Side-chain changes in an antibody Fv against Ciona LAMTOR5

The binder covers a surface of Ragulator complex protein LAMTOR5, from Ciona, where a helix lies beside strands and their connecting loops. Nonpolar side chains fill much of this surface, with charged ones among them. All structures here are computed, and the effect of each change is judged from the predicted interface, without measurement.

The target sequence, possibly one domain of the protein, is: METALQEKLKQAIQKPNVSGVICSDMHGLCLGCKGDVSKKLAGPMAAMCEEANKVRVPNSERLLAIAIEAYGSNTDAKTLLVNQTDQVCTGIIKDVRD

The starting Fv, which is the first lead, is: VH: EVQLVQSGPELKKPGASVKVSCKASGYTFTYYTINWVRQAPGQGLEWMGWIFPFLGLSTYADDFKGRFVFSLDTSVSTAYLQISSLKAEDTAVYYCERGFRFDNWGQGTLVTVSS VL: DIQVTQSPSSLSASVGDRVTITCITSTDIGYYVNWYQQKPGKVPKLLISGSSNLEPGVPSRFSGSGSGTDFTLTISSLQPEDVATYYCLQPFILPRTFGQGTKVEIK

Backbone model:
Amino acid sequence: METALQEKLKQAIQKPNVSGVICSDMHGLCLGCKGDVSKKLAGPMAAMCEEANKVRVPNSERLLAIAIEAYGSNTDAKTLLVNQTDQVCTGIIKDVRD
Amino acid sequence: EVQLVQSGPELKKPGASVKVSCKASGYTFTYYTINWVRQAPGQGLEWMGWIFPFLGLSTYADDFKGRFVFSLDTSVSTAYLQISSLKAEDTAVYYCERGFRFDNWGQGTLVTVSS
Amino acid sequence: DIQVTQSPSSLSASVGDRVTITCITSTDIGYYVNWYQQKPGKVPKLLISGSSNLEPGVPSRFSGSGSGTDFTLTISSLQPEDVATYYCLQPFILPRTFGQGTKVEIK
């Protein structure tokens, strides 16, 4: 039985420059991951979403997205994008070339 | 309760290096970013960048790319700011701060650079 | 990079006056502006999160408003203990950016 979430993970990992994708619930339980990413990232990711929710969006028209841009030790740049939809946190790791 | 305790004040000469520590307690250290913020005497707050302990990845604001290095020792829940080739203009209070809301600040570390 | 321009840079007002501080961003950031109070020799204290959410323990004379690019911190009746420097911060889009600060003094 394949869920809508598993299909979204398959689609996300196939996009250009995406090296990893991970989803968690709001408690840090990994719901699925693909590519070059540790499922242990689910905990920190849920914590990020919880902390961002404390800013309190006055209405639900605008989803909260978090970007962490960083460089690896050998000049390869990576971006971690964290977004929340409903009660699911999604992390996408992108390799940044150029 | 969340606490960030920084190392004590430093007096340095131009050209030297300094390493400021920020020891965290009261939370899971690897789950939250650590920001570094500079405040020169009589000046405003300036975000220097952050480090995400889980991935060991850092982002530096443009003015702080080069002589400023963020590092960690996760075994003792401590973040570090190292400044090399110190200049008089580096004289400031340096704060560490946890997370996105900037509501958990260390007490600040005064670094004075004078000849 | 997002520019965050805070005005005025300083102001002097009497006890009981209404004080307004503004923060303008170079791009639309939704509601994600925080306001901080810093007294001399102290660490900054969060007053307002998400443009308008008053933090626990902060006096009700403080309020925030705005969205998009224009944000305001208001002190409805200035008190002697409100002498401080006030900063806005956009905390989510890199590089995270403080306004230049507004020094508030009593006449």

Numbering is sequential along each chain, and binder residues are marked VH or VL. In the starting model, VH Tyr31, Tyr32, Phe52 and Phe54 line the target helix between Lys40 and Glu51. VH Phe100 meets target Met48 and Ile66, while VL Tyr32 and Phe92 cover target Val55 and Leu64.

The mutant VH Thr33Pro/Arg101Ser scores below the current lead. In the lead, VH Thr33 only grazes target Ile68, while VH Arg101 lies against target Lys54 and Val55 and hydrogen-bonds to the Lys54 backbone. The mutant cannot be placed reliably. Serine lacks arginine's reach and proline may distort CDR-H1, but their effects cannot be separated.

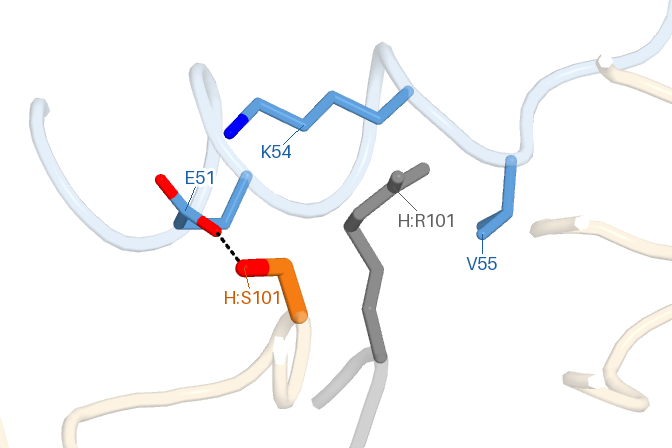
VH Arg101Ser near target Glu51, Lys54 and Val55, with the old side chain gray, the new one orange and target residues blue. Each close-up shows one of several predicted models, with close polar atoms joined by dashes; some don't hold up in repeat predictions, and the text doesn't count them.

With VH Leu55Phe/Ser58Pro, the modelled interface improves. VH Leu55 touches target Leu80, and the larger phenylalanine also reaches target Leu41, plausibly filling this nonpolar patch better. VH Ser58 makes only glancing contact, and proline makes none consistently. Elsewhere, VH Phe52 gives up target Leu41 and Leu80, VL Asp28 loses its salt bridge to target Arg62, and VL Ser49 gains a hydrogen bond to the target Lys54 backbone. Both changes are kept.

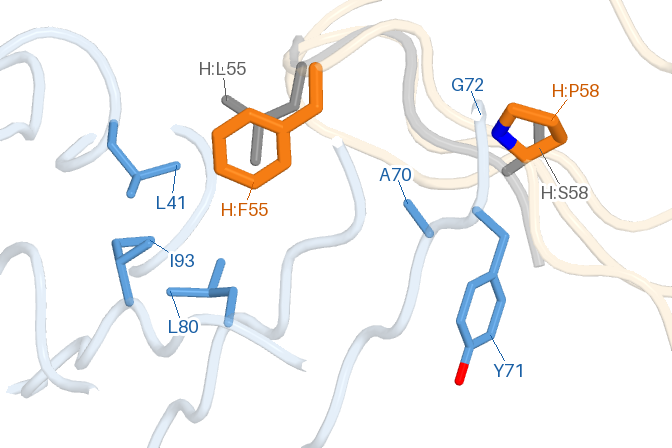
VH Leu55Phe/Ser58Pro with target Leu41, Ala70, Tyr71 and Leu80.

VH Phe100Arg with VL Ile29Leu scores far below the current lead. VH Phe100 rests on target Met48, Glu51, Ile66 and Ile68, whereas VL Ile29 has no persistent contact. No dependable complex emerges, perhaps because arginine brings a charge into a largely hydrophobic site.

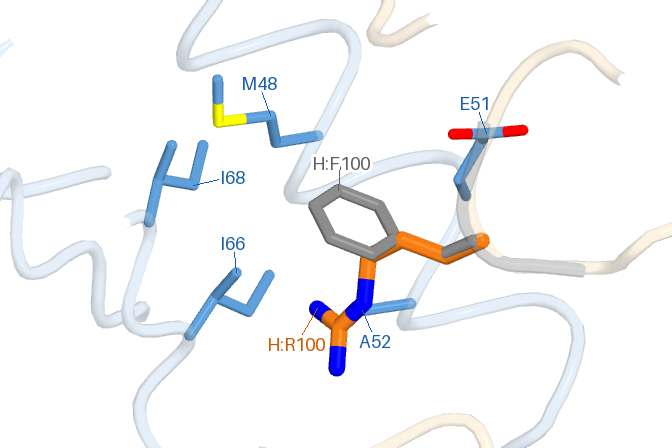
VH Phe100Arg, overlaid on the lead's pose, with target Met48, Glu51, Ile66 and Ile68.

For VL Tyr31Asp/Gly50Tyr, the modelled interface deteriorates sharply. VL Tyr31 leans on target Val57, and VL Gly50 skims target Val55 and Val57. The mutant's position is uncertain. Aspartate is a poor partner for valine, and tyrosine may not fit where glycine sits.

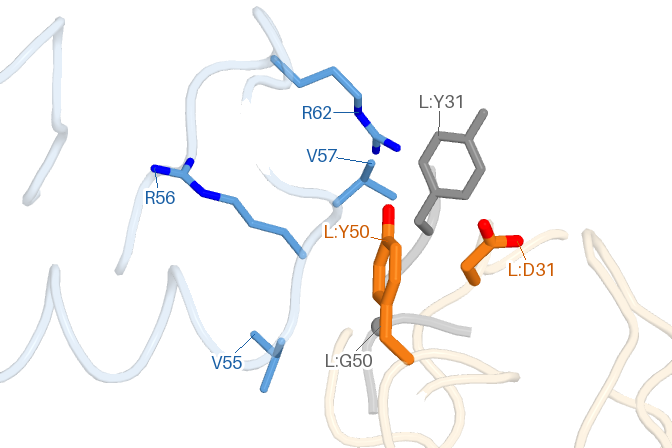
VL Tyr31Asp/Gly50Tyr with target Val55, Arg56, Val57 and Arg62.

VH Leu57Arg/Pro58Ser/Gly99Gln also scores far lower. Of the original residues, VH Leu57 contacts target Ala70, VH Gly99 brushes target Glu51, and VH Pro58 has no regular partner. Arginine or glutamine may crowd the interface, though no trustworthy model shows this.

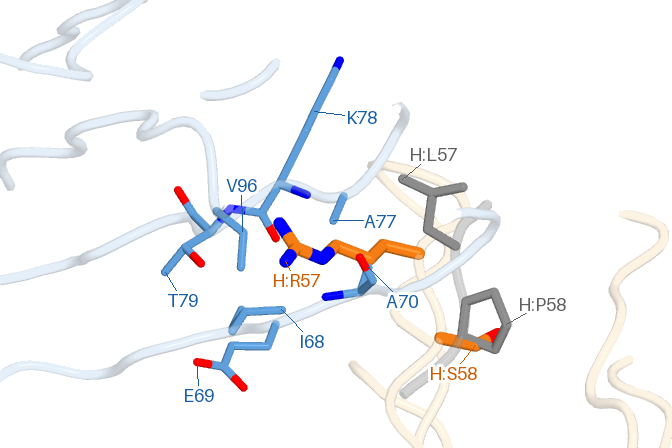
VH Leu57Arg/Pro58Ser, overlaid on the lead's pose, with target Ile68, Glu69 and Ala70.

Combining VH Pro58Arg with VL Ile29Val brings a large drop in score. Neither original residue consistently touches the target, yet the mutant has no well-defined placement. The contacts do not explain this result.

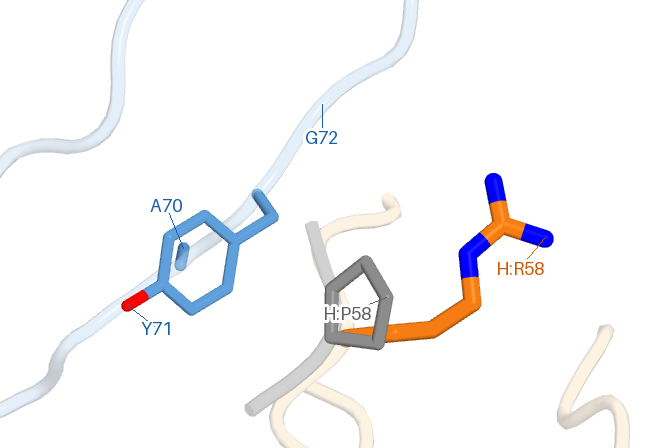
VH Pro58Arg with target Ala70, Tyr71 and Gly72.

VH Arg98Trp with VL Tyr31His falls well below the current lead. VH Arg98 is at the edge of contact with target Glu51, and VL Tyr31 covers target Val57. The mutant's arrangement is unresolved. Tryptophan may disturb the base of CDR-H3, and histidine offers valine less nonpolar surface.

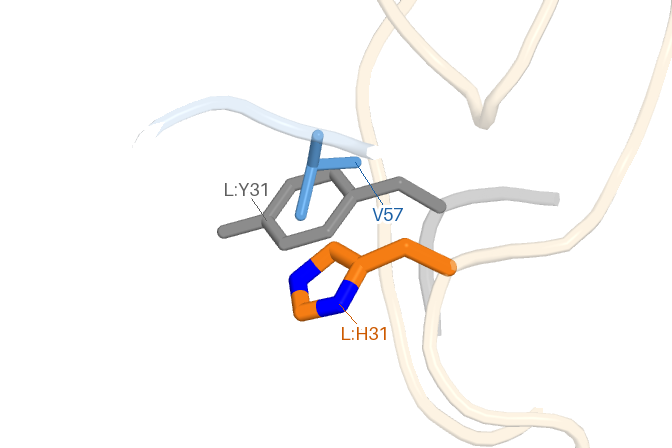
VL Tyr31His with target Val57.

With VH Thr30Ser/Phe52Leu, the modelled interface deteriorates greatly. VH Thr30 scarcely meets target Pro44, but VH Phe52 spans target Pro44, Met48 and Ile68. No convincing complex is predicted. Leucine may be too small to bridge helix and strand, although it is not tested alone.

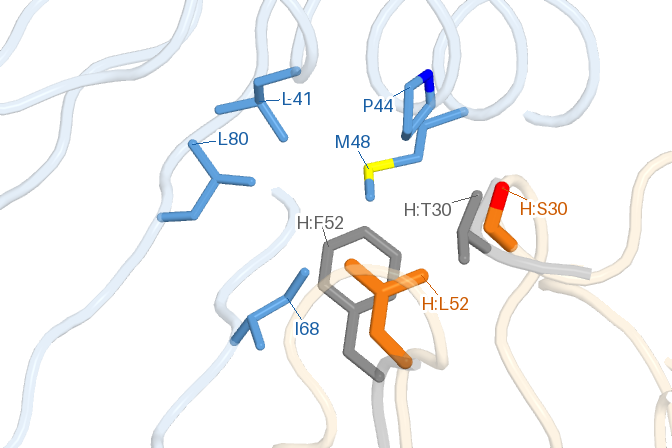
VH Thr30Ser/Phe52Leu with target Pro44, Met48 and Ile68.

VH Leu57Thr/Phe100Leu scores above the current lead. At VH 57, contact shifts from target Ala70 to Glu69 and Tyr71, and nearby VH Thr59 gains a hydrogen bond to target Glu69. A small polar residue may suit this strand edge. VH Leu100 gives up target Ile66 and Ile68 but keeps Met48, Glu51 and a backbone hydrogen bond to Glu51, so the site evidently accepts an aliphatic side chain. The pair is carried forward.

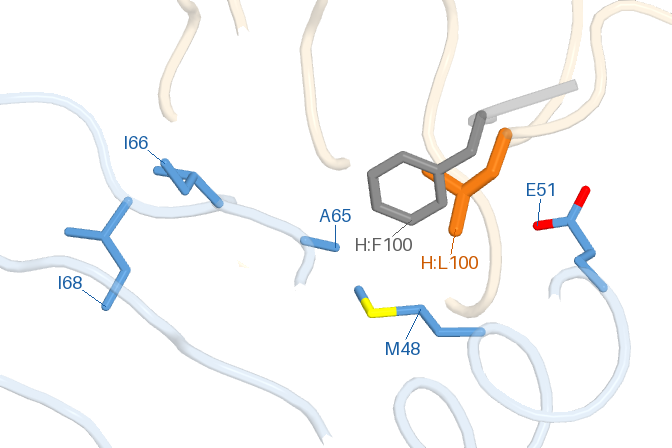
VH Phe100Leu with target Met48, Glu51, Ile66 and Ile68.

The double reversion VH Phe55Leu/Thr57Leu scores far below the new lead. VH 55 loses target Leu41 and Leu80, VH 57 returns from target Glu69 and Tyr71 to Ala70, and the VH Thr59 hydrogen bond disappears. CDR-H2 appears less well seated, with either change a possible cause.

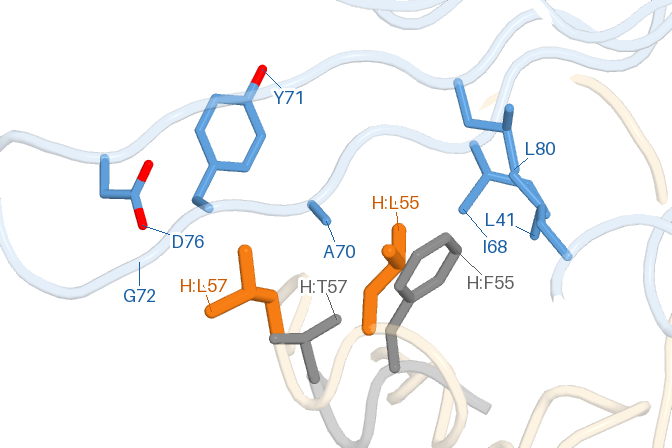
VH Phe55Leu/Thr57Leu with target Leu41, Ala70, Tyr71 and Leu80.

VH Pro58Lys/Gly99Lys with VL Gly30Tyr produces a steep decline. VH Pro58 and Gly99 lightly touch target Glu69 and Glu51, respectively, and VL Gly30 has no lasting contact. Lysines might seem to suit these acids, but the mutant finds no reliable fit. Replacing proline and glycines may alter the loop shapes.

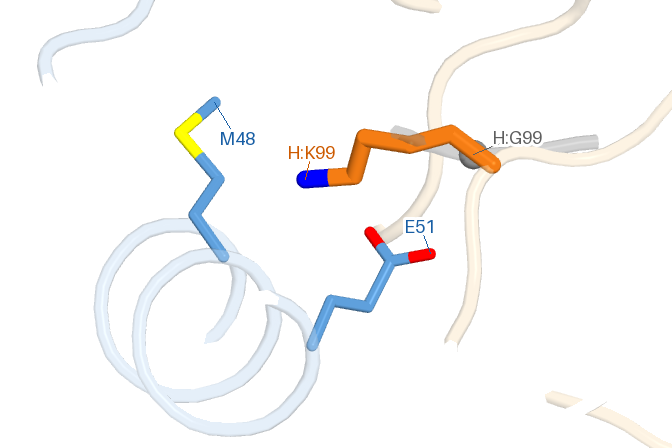
VH Gly99Lys, overlaid on the lead's pose, with target Met48 and Glu51.

For VH Phe55Leu with VL Asp28Gln/Ile29Glu, the modelled interface deteriorates markedly. VH 55 trades target Leu41 and Leu80 for a faint touch on Ile68. Neither VL position makes regular contact before or after, yet VL Tyr31 loses target Val57, VL Phe92 loses target Val55, and the VH Thr59 hydrogen bond breaks. Both chains seem to loosen.

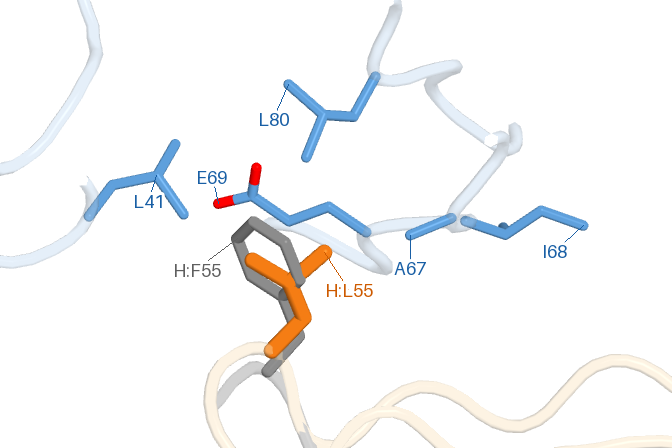
VH Phe55Leu with target Leu41, Ile68 and Leu80.

VH Phe55Leu/Leu100Phe scores much lower than the current lead. It replaces the residues covering target Leu41 and Leu80 and target Met48 and Glu51, and leaves the complex poorly defined. Both incoming residues occur in the starting Fv, so their effect probably depends on the surrounding sequence.

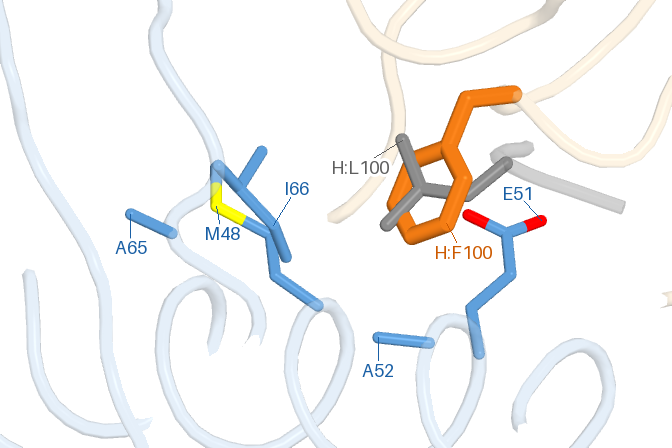
VH Leu100Phe with target Met48, Glu51 and Ile66.

VH Arg101Pro with VL Asp28Pro scores far lower too. In the lead, VH Arg101 lies against target Glu51 and Lys54, close to the lysine's like charge, and VL Asp28 has no stable partner. The mutant cannot be positioned with confidence. Proline removes the charge but restricts the backbone, which may deform either loop.

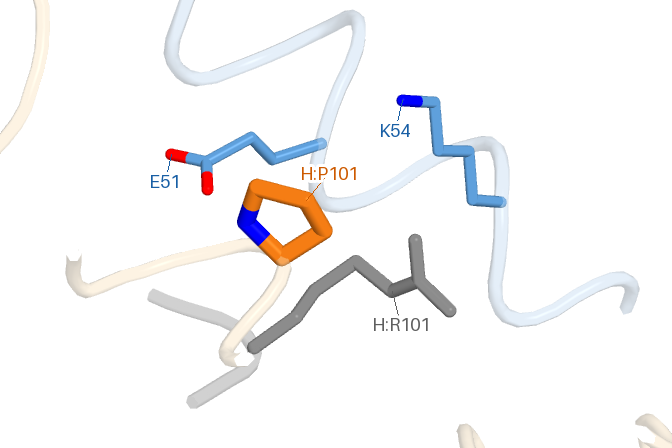
VH Arg101Pro, overlaid on the lead's pose, with target Glu51 and Lys54.

The modelled interface deteriorates severely with VH Phe55Asp/Gly56Ser. VH Phe55 covers target Leu41 and Leu80, while VH Gly56 makes no sustained contact. The prediction settles on no clear arrangement. A carboxylate is ill suited to those leucines, and losing glycine may also strain the loop.

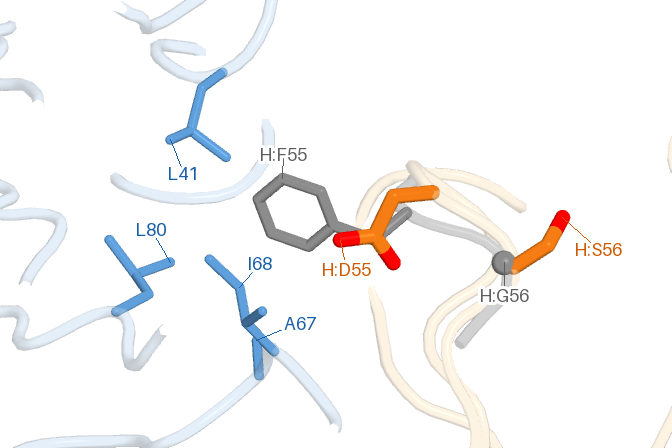
VH Phe55Asp/Gly56Ser, overlaid on the lead's pose, with target Leu41, Ile68 and Leu80.

VH Thr33Val/Arg101Ala scores above the current lead. VH Val33 just reaches target Ile68, where threonine has no consistent contact. VH Ala101 only brushes target Glu51 and Val55, removing the positive charge beside target Lys54 and perhaps relieving repulsion. The gain comes despite loss of the VH Thr59 hydrogen bond. Arginine is thus dispensable here, and the earlier declines at VH 101 may reflect the proline each of those mutants introduces. Both changes are retained.

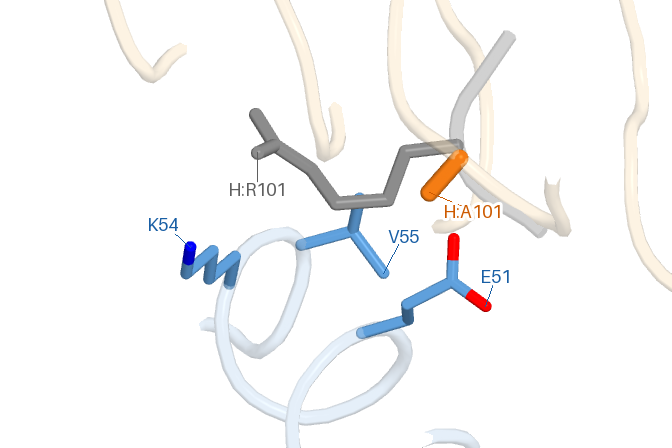
VH Arg101Ala with target Glu51, Lys54 and Val55.

With VH Asp103Gly and VL Ile29Gly/Phe92Leu, the modelled interface improves. VH 103 has no persistent contact in either form, and VL Gly29 newly grazes target Arg62. VL Leu92 keeps target Ala52 and Val55 but releases Leu64. VL Tyr31 now covers target Val55 and Leu64, and VL Gly30 forms a backbone-to-backbone hydrogen bond with target Val57. The smaller residues may let CDR-L1 settle closer, though none can be credited alone. All three are kept.

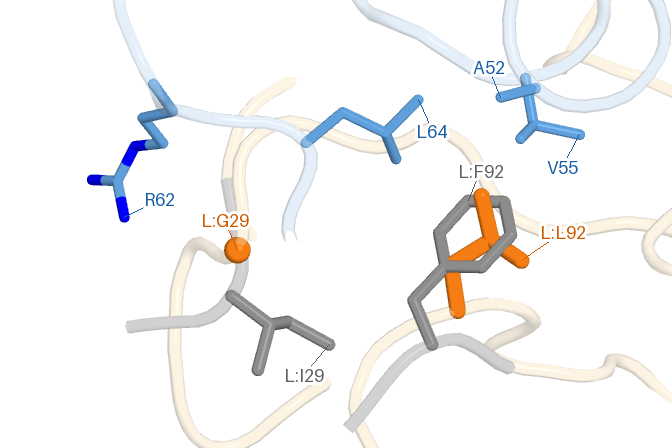
VL Ile29Gly/Phe92Leu with target Ala52, Val55, Arg62 and Leu64.

This mutant is the best overall, scoring far above the start with a confidently predicted interface. It carries VH Thr33Val/Leu55Phe/Leu57Thr/Ser58Pro/Phe100Leu/Arg101Ala/Asp103Gly and VL Ile29Gly/Phe92Leu.

Its sequence is: VH: EVQLVQSGPELKKPGASVKVSCKASGYTFTYYVINWVRQAPGQGLEWMGWIFPFFGTPTYADDFKGRFVFSLDTSVSTAYLQISSLKAEDTAVYYCERGLAFGNWGQGTLVTVSS VL: DIQVTQSPSSLSASVGDRVTITCITSTDGGYYVNWYQQKPGKVPKLLISGSSNLEPGVPSRFSGSGSGTDFTLTISSLQPEDVATYYCLQPLILPRTFGQGTKVEIK

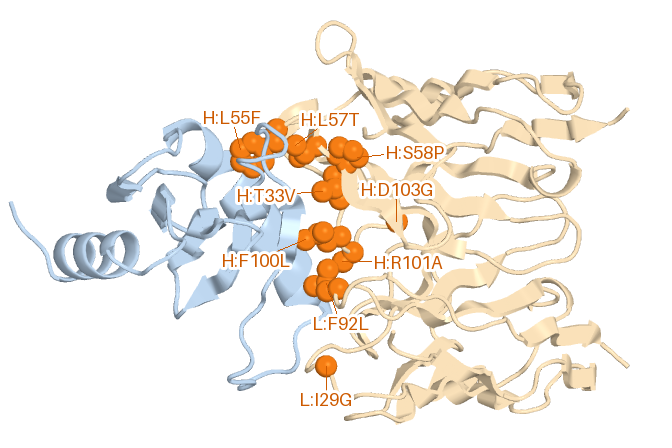
The final complex, with the target pale blue, the binder pale orange and side chains that differ from the start as orange spheres.

Against this target, the predictions favor aromatic cover for the helix and the adjoining nonpolar patch: VH Tyr31, Tyr32, Phe54 and Phe102 along the helix, VH Phe52 across target Pro44, Met48 and Ile68, and VH Phe55 on target Leu41 and Leu80. They favor leucine at VH 100 against target Met48, a small polar residue at VH 57 hydrogen-bonding to the target Glu69 backbone, and alanine at VH 101 near target Lys54. Around target Val55, they favor VL Tyr31, Tyr32 and Leu92, with room for VL Gly50, Tyr32 and Gly30 to pair with the backbones of target Lys54, Val55 and Val57, respectively.

The predictions disfavor mutants with charges at VH 55 or 100, leucine in place of phenylalanine at VH 52 or 55, bulky replacements for the interface glycines, or proline at VH 33 or 101. Because every mutant combines changes, these remain inferences about individual positions.